Biochemist: An arginine on one of the target's helices hydrogen-bonds to the backbone of our 64-residue minibinder. The target is a DUF6306 domain-containing protein from Alphaproteobacteria.

Target sequence: MSKGAFSVTPSDDRTNHSEPGLSAQNELIDDLNILLEAERAGTRVAISSAKDTASADLKKFLASLKHDEAHWCDMLTRNIEKVNGTPSLRCGDFYDKAMAIDDILERLDFLNRGQAWVVRKLDDLIARVENTELRSDLQLMHDNHRASIAETTRILQAAK

Starting binder: VEKEELKEEAKGMDAEDLADFFAIYPISGFRKVRDYAYKNPDLEFLQELLDAFFDGSFDELEER

Predicted complex (target, then binder):
Amino acid sequence: MSKGAFSVTPSDDRTNHSEPGLSAQNELIDDLNILLEAERAGTRVAISSAKDTASADLKKFLASLKHDEAHWCDMLTRNIEKVNGTPSLRCGDFYDKAMAIDDILERLDFLNRGQAWVVRKLDDLIARVENTELRSDLQLMHDNHRASIAETTRILQAAK
Amino acid sequence: VEKEELKEEAKGMDAEDLADFFAIYPISGFRKVRDYAYKNPDLEFLQELLDAFFDGSFDELEER
């Protein structure tokens, strides 16, 4: 392999006009905010969807889901603040897309695919986070989302 | 985020929904009362707090 491979020199990813820690910190803040916006959207979908069903069991599941997602919003907000970032007040476009789906089971399936996207994002982020406390928090979030995906999948399969 | 959209979003929420609503929006007044809201789910109080925030709270967000 020639020395011309760009990936051989990790320091080449830094801007020579900024401190290295600031660039990596900005990427972390961006990643945490993307997750925060997704979790906020998921919380809102769960709250609204509980009103769109007469099923007491589905209402109970959605109440548990919204509470979990709100907890992750708080965790993400706290960690963004710890690294001097500004937590986003935005909601991703996921909310509008999900609520445009009138059928509650189709909407739940769409939500489940969004949860799978969060798991993939968390896998990528956990591999790169150096702070052990944050990595542990992200791992708990990841494990919770996998459990929620499994439960949602059971609900959808039972409705067939 | 638009105040009117948030006000409409919160409409009809029970106390548990409002406590979670406080948690998903990083507005410092919301976080101060979230733990209290979970312990003391008083819908009337939480609605009064929301009304105060929407009357001007987003314009005064930087409490600390």

Structural biologist: That arginine is R40. All structures and binding changes here are computed predictions, not observations.

Biochemist: Start with the binder's I to T at position 24, in helix 2, and Y to F at position 25, in the following loop. Both touch target R40, and I24 also meets T43, A70 and C73.

Structural biologist: Predicted binding holds steady, so the starting design remains the running best. T24 keeps those contacts, and F25 also reaches target L89 and C91. The tyrosine hydroxyl seems dispensable.

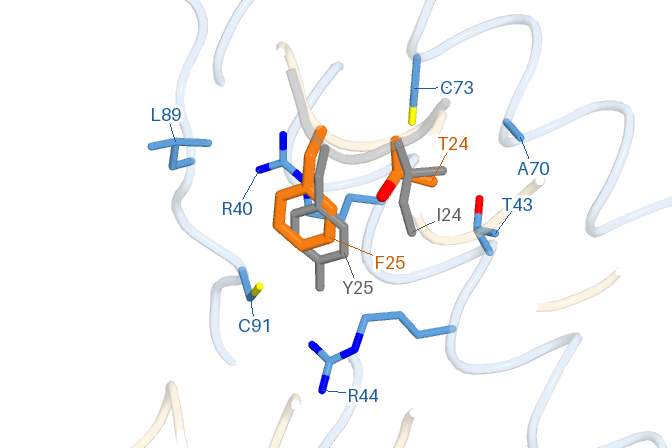
I to T at position 24 and Y to F at position 25 near target R40, with old side chains gray, new ones orange and target residues blue. Here and below, any dashes link polar atoms that lie close in one sampled model; the text follows the consensus of the predictions, so the two can differ.

Biochemist: What about A to R at position 23 and P to E at position 26? A23 grazes target A70, C73 and D74; the loop residue P26 rests against target P87 and L89.

Structural biologist: The modelled interface deteriorates. R23 meets target A70 and D74, while E26 trades proline's nonpolar partners for T77 and sits near the acidic D74, probably causing repulsion.

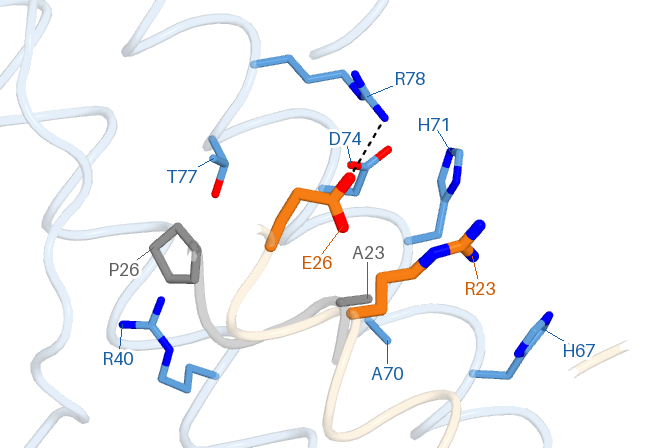
A to R at position 23 and P to E at position 26, near target A70, D74 and T77.

Biochemist: And P to E at position 26 with I to T at position 24, the residue beside target R40?

Structural biologist: Predicted binding is weaker. The binder shifts, T24 keeps its contacts, and E26 again approaches target D74. As the change common to both setbacks, glutamate is the likelier cause.

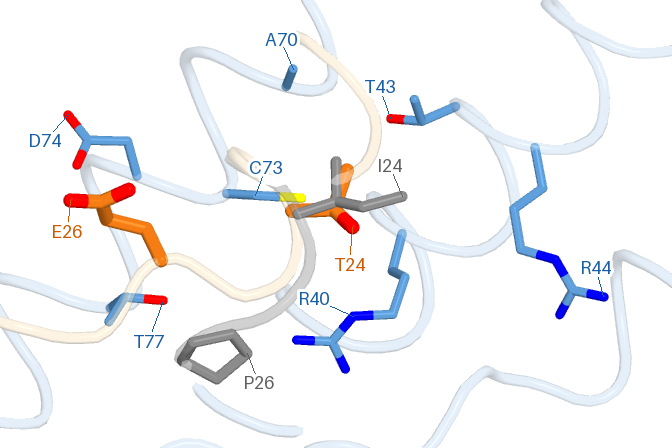
I to T at position 24 and P to E at position 26, near target R40 and D74.

Biochemist: Take F to L at position 22, which has no lasting target contact, with Y to F at position 25, against target R40.

Structural biologist: The modelled interface improves, making this the running best. F25 adds target C91, perhaps suiting that nonpolar patch, while L22 stays clear. But F25 brought no gain alongside T24, so neither change can claim the credit.

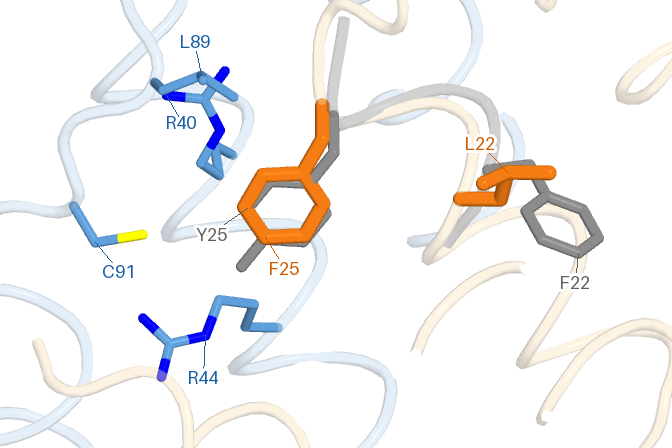
F to L at position 22 and Y to F at position 25, with target R40 and C91.

Biochemist: M to Y at position 13, and R to Q at position 34? The loop's M13 touches target I47; helix 3's R34 forms a salt bridge with target D74.

Structural biologist: Predicted binding is essentially unchanged, and neither is kept. Y13 touches target I47 and K51, while Q34 loses the bridge. Either that bridge matters little or tyrosine compensates.

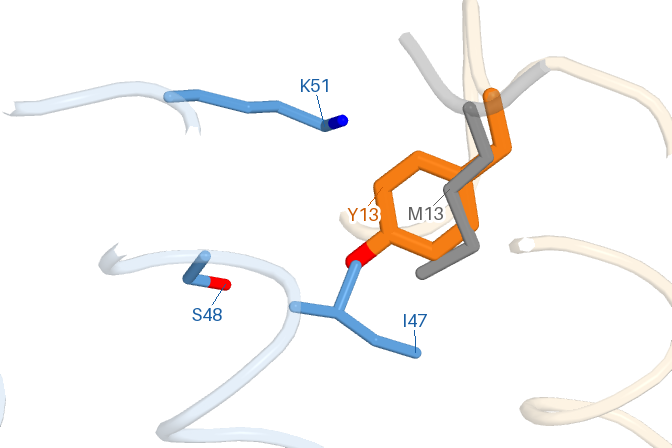
M to Y at position 13, near target I47 and K51.

Biochemist: Now I to T at position 24, beside target R40 and R44, with Y to E at position 36, outside the interface.

Structural biologist: Predicted binding is stronger, and both join the running best. T24 lets go of target R44 but keeps the backbone hydrogen bond to R40. E36 makes no lasting contact, so the contacts don't explain the gain.

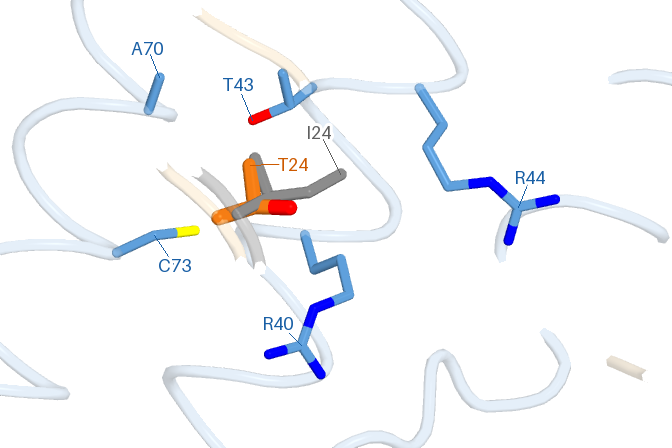
I to T at position 24, among target R40, T43, A70 and C73.

Biochemist: K to F at position 3 and D to Y at position 35? Neither original residue engages the target.

Structural biologist: The modelled interface deteriorates. Y35 stays clear, but F3 reaches target R40 and L89, and binder F25 loses R40. The new ring may displace a useful one.

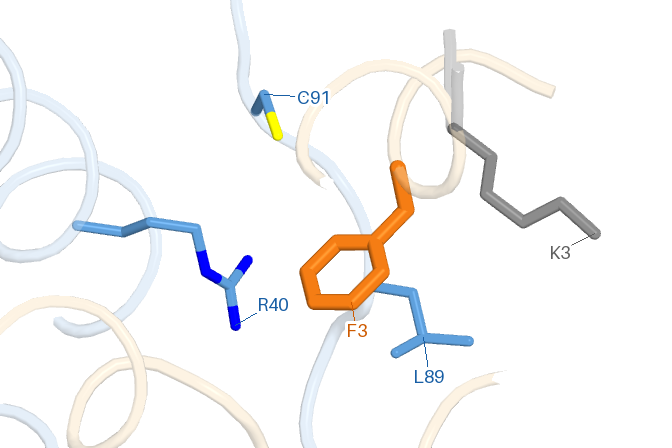
K to F at position 3, near target R40 and L89.

Biochemist: Suppose we revert T to I at position 24, by target R40, and add R to D at position 31. R31 pairs with target E81 but lies against the like-charged R78.

Structural biologist: Predicted binding hardly moves, so the running best stands. I24 regains target R44, and D31 only skims D74 and R78. Losing both an attraction and a repulsion may even out.

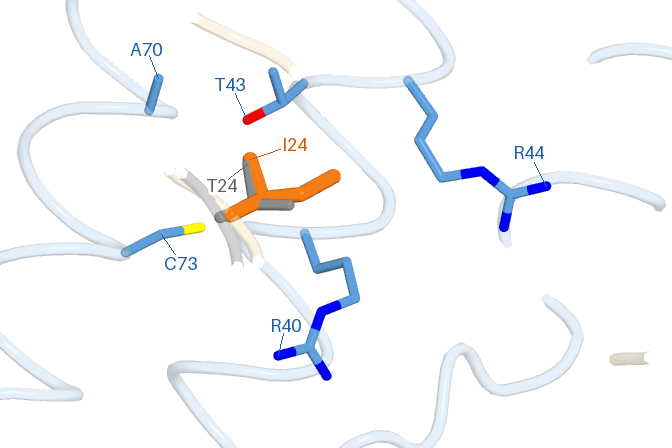
T to I at position 24, near target R40 and R44.

Biochemist: Y to T at position 38, and F to Y at position 53? Helix 3's Y38 leans on target H67; helix 4's F53 brushes target L89.

Structural biologist: This variant's predicted binding is weaker. Y53 still brushes target L89, but T38 loses H67, presumably being too short to replace the ring.

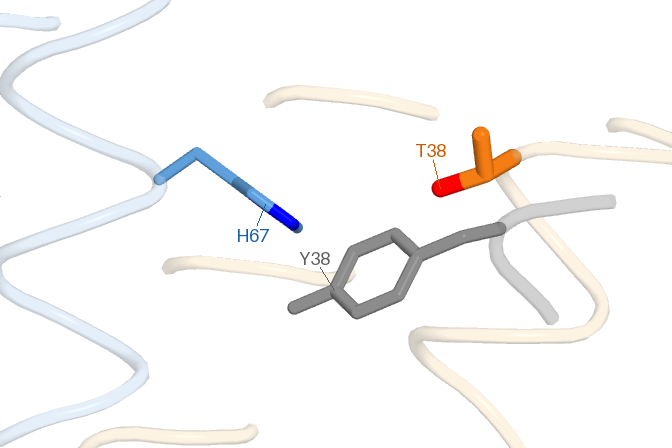
Y to T at position 38, with target H67.

Biochemist: How about Y to F at position 38, against target H67, with E to L at position 9? Helix 1's E9 forms a salt bridge with target R44.

Structural biologist: The modelled interface deteriorates sharply. F38 keeps target H67, and L9 touches R44 but cannot balance its charge. The lost bridge is the likelier cause, though the missing hydroxyl could contribute.

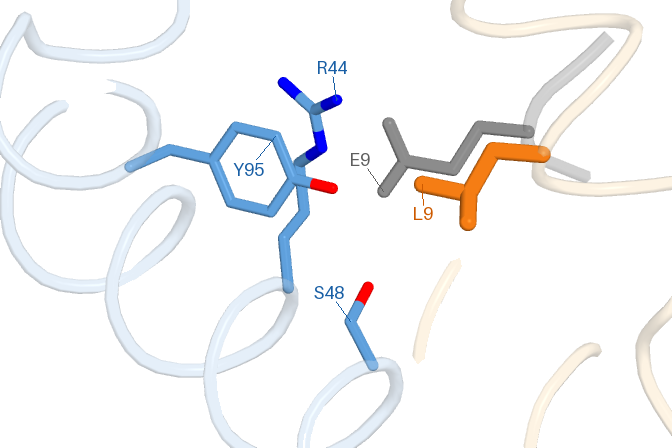
E to L at position 9, near target R44.

Biochemist: P to R at position 26, and R to K at position 34? The proline contacts target P87 and L89; the arginine pairs with target D74.

Structural biologist: Weaker binding is predicted. K34 keeps its bridge but nears the like-charged target R78. R26 bridges to target E81 yet loses L89. With glutamate also faring poorly, proline's shape and nonpolar surface probably matter here.

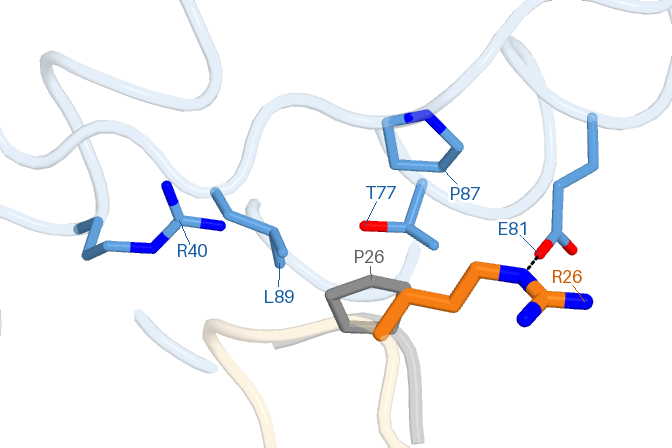
P to R at position 26, near target E81, P87 and L89.

Biochemist: E to H at position 5, off the interface, and T to Q at position 24, nestled among target R40, T43, A70 and C73?

Structural biologist: Predicted binding is much weaker. H5 stays unengaged. Q24 keeps the backbone hydrogen bond and gains target R44, but loses T43 and A70. This niche probably favors compact, branched side chains.

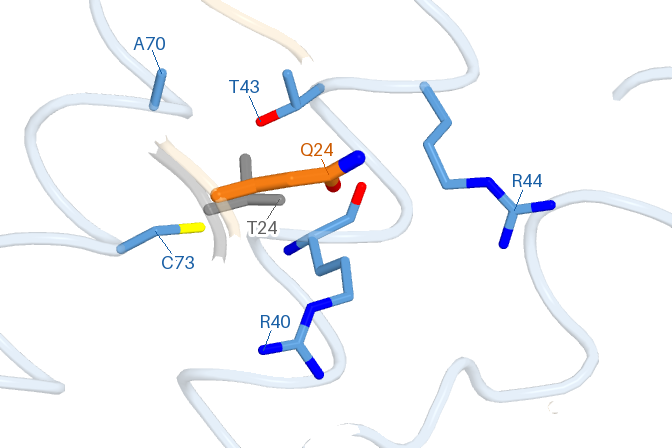
T to Q at position 24, among target R40, T43, R44 and A70.

Biochemist: E to L at position 5, again without a target partner, and L to A at position 61? Helix 4's L61 contacts target L89.

Structural biologist: The modelled interface deteriorates. Neither replacement engages the target, and the binder shifts. Shortening L61 may remove a nonpolar support, though position 5 could share responsibility.

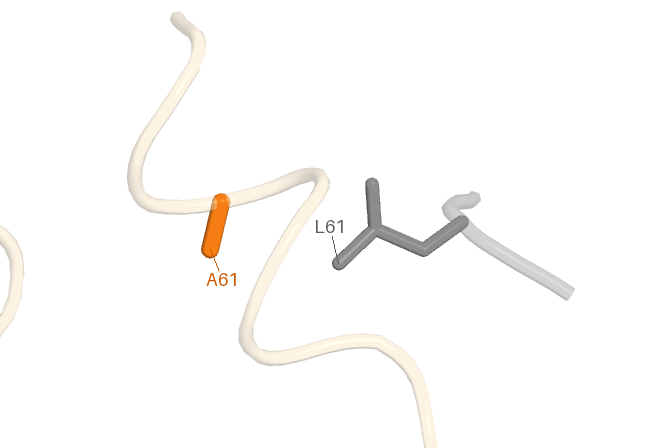
L to A at position 61, with the old binder laid onto the new pose.

Biochemist: G to A at position 12, and F to G at position 25? G12's backbone hydrogen-bonds to target K51; F25 lies against target R40.

Structural biologist: Predicted binding becomes far weaker. A12 loses its bond, and G25 exchanges target R40 for a backbone hydrogen bond to T77. Removing the ring likely costs packing and loosens the loop, but either change could matter.

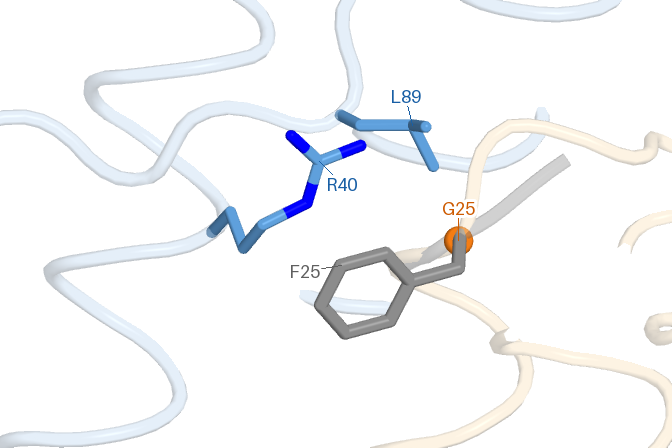
F to G at position 25, with target R40 and L89.

Biochemist: Consider F to L at position 25, by target R40, with D to E at position 20. Helix 2's D20 bridges to target K66, hydrogen-bonds to H67 and touches A70.

Structural biologist: The modelled interface deteriorates severely. L25 still touches target R40. E20 keeps H67 but loses the salt bridge, and binder Y38 loses H67. The longer acid may fit poorly.

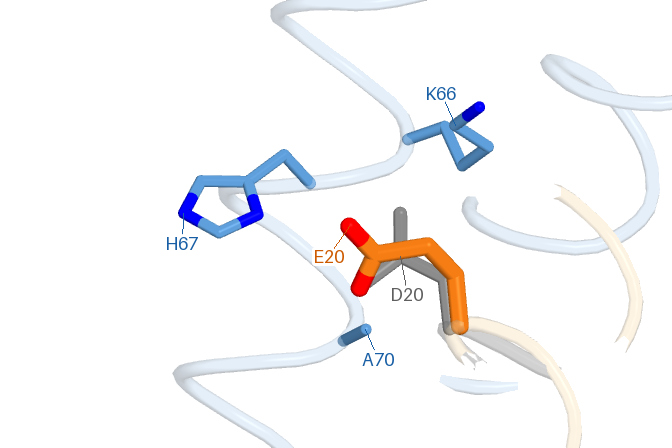
D to E at position 20, near target K66, H67 and A70.

Biochemist: And D to E at position 20, that partner of target K66 and H67, with F to I at position 53, which grazes target L89?

Structural biologist: Again, predicted binding is much weaker. I53 leaves the target. E20 keeps the bridge this time but loses target A70, and binder Y38 again loses H67. That suggests length matters beyond charge, although glutamate never appears alone.

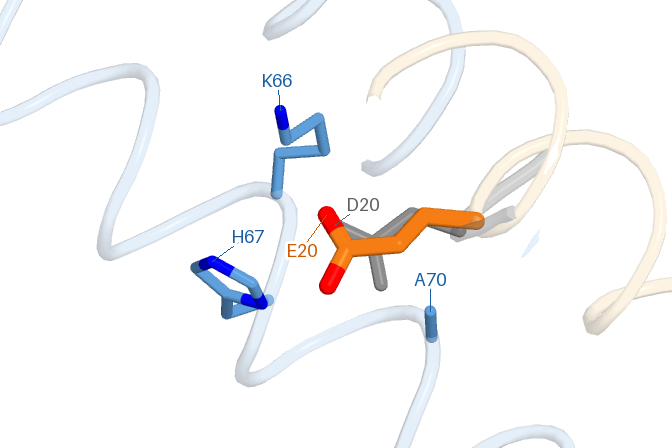
D to E at position 20, beside target K66 and H67.

Biochemist: F to Q at position 25, and R to Q at position 34? The originals contact target R40 and D74, respectively.

Structural biologist: The modelled interface deteriorates greatly. Q25 only skims target R40 and L89, Q34 loses its bridge, and binder F58 and L61 lose L89. Since Q34 was tolerated alongside Y13, the missing ring is the stronger suspect.

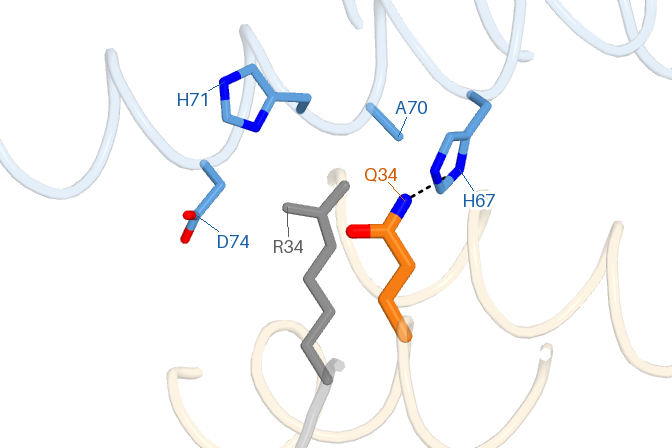
R to Q at position 34, near target A70 and D74.

Biochemist: Which design is best overall?

Structural biologist: The one with L22, T24, F25 and E36, whose predicted binding is far stronger than the starting design's: VEKEELKEEAKGMDAEDLADFLATFPISGFRKVRDEAYKNPDLEFLQELLDAFFDGSFDELEER

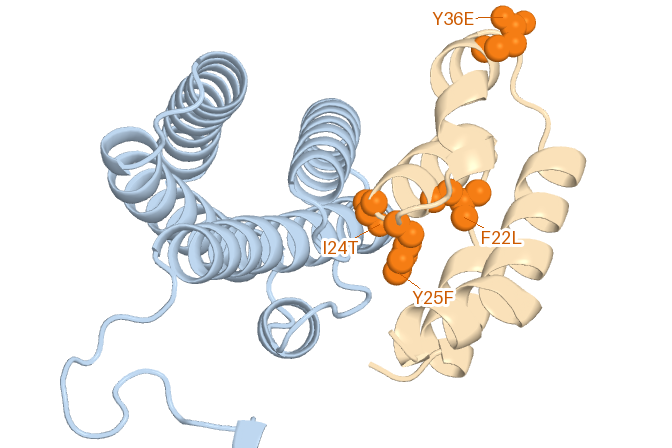
The final complex, with the target pale blue, the binder pale orange and changed side chains as orange spheres.

Biochemist: So what does this target want from a binder?

Structural biologist: The changes come in pairs, so individual roles are inferences. The predictions favor acids facing the target's basic residues: glutamate at position 9 for R44, and the shorter aspartate at 20 for K66 and H67. Around target R40, they favor threonine or isoleucine at 24 and an aromatic ring at 25. Proline at 26 and leucine at 61 suit target L89, and tyrosine at 38 suits H67. The salt bridges from binder positions 31 and 34 look more negotiable. The predictions argue against lengthening the acid at 20, placing glutamine at 24, removing the ring at 25 or introducing either charge at 26.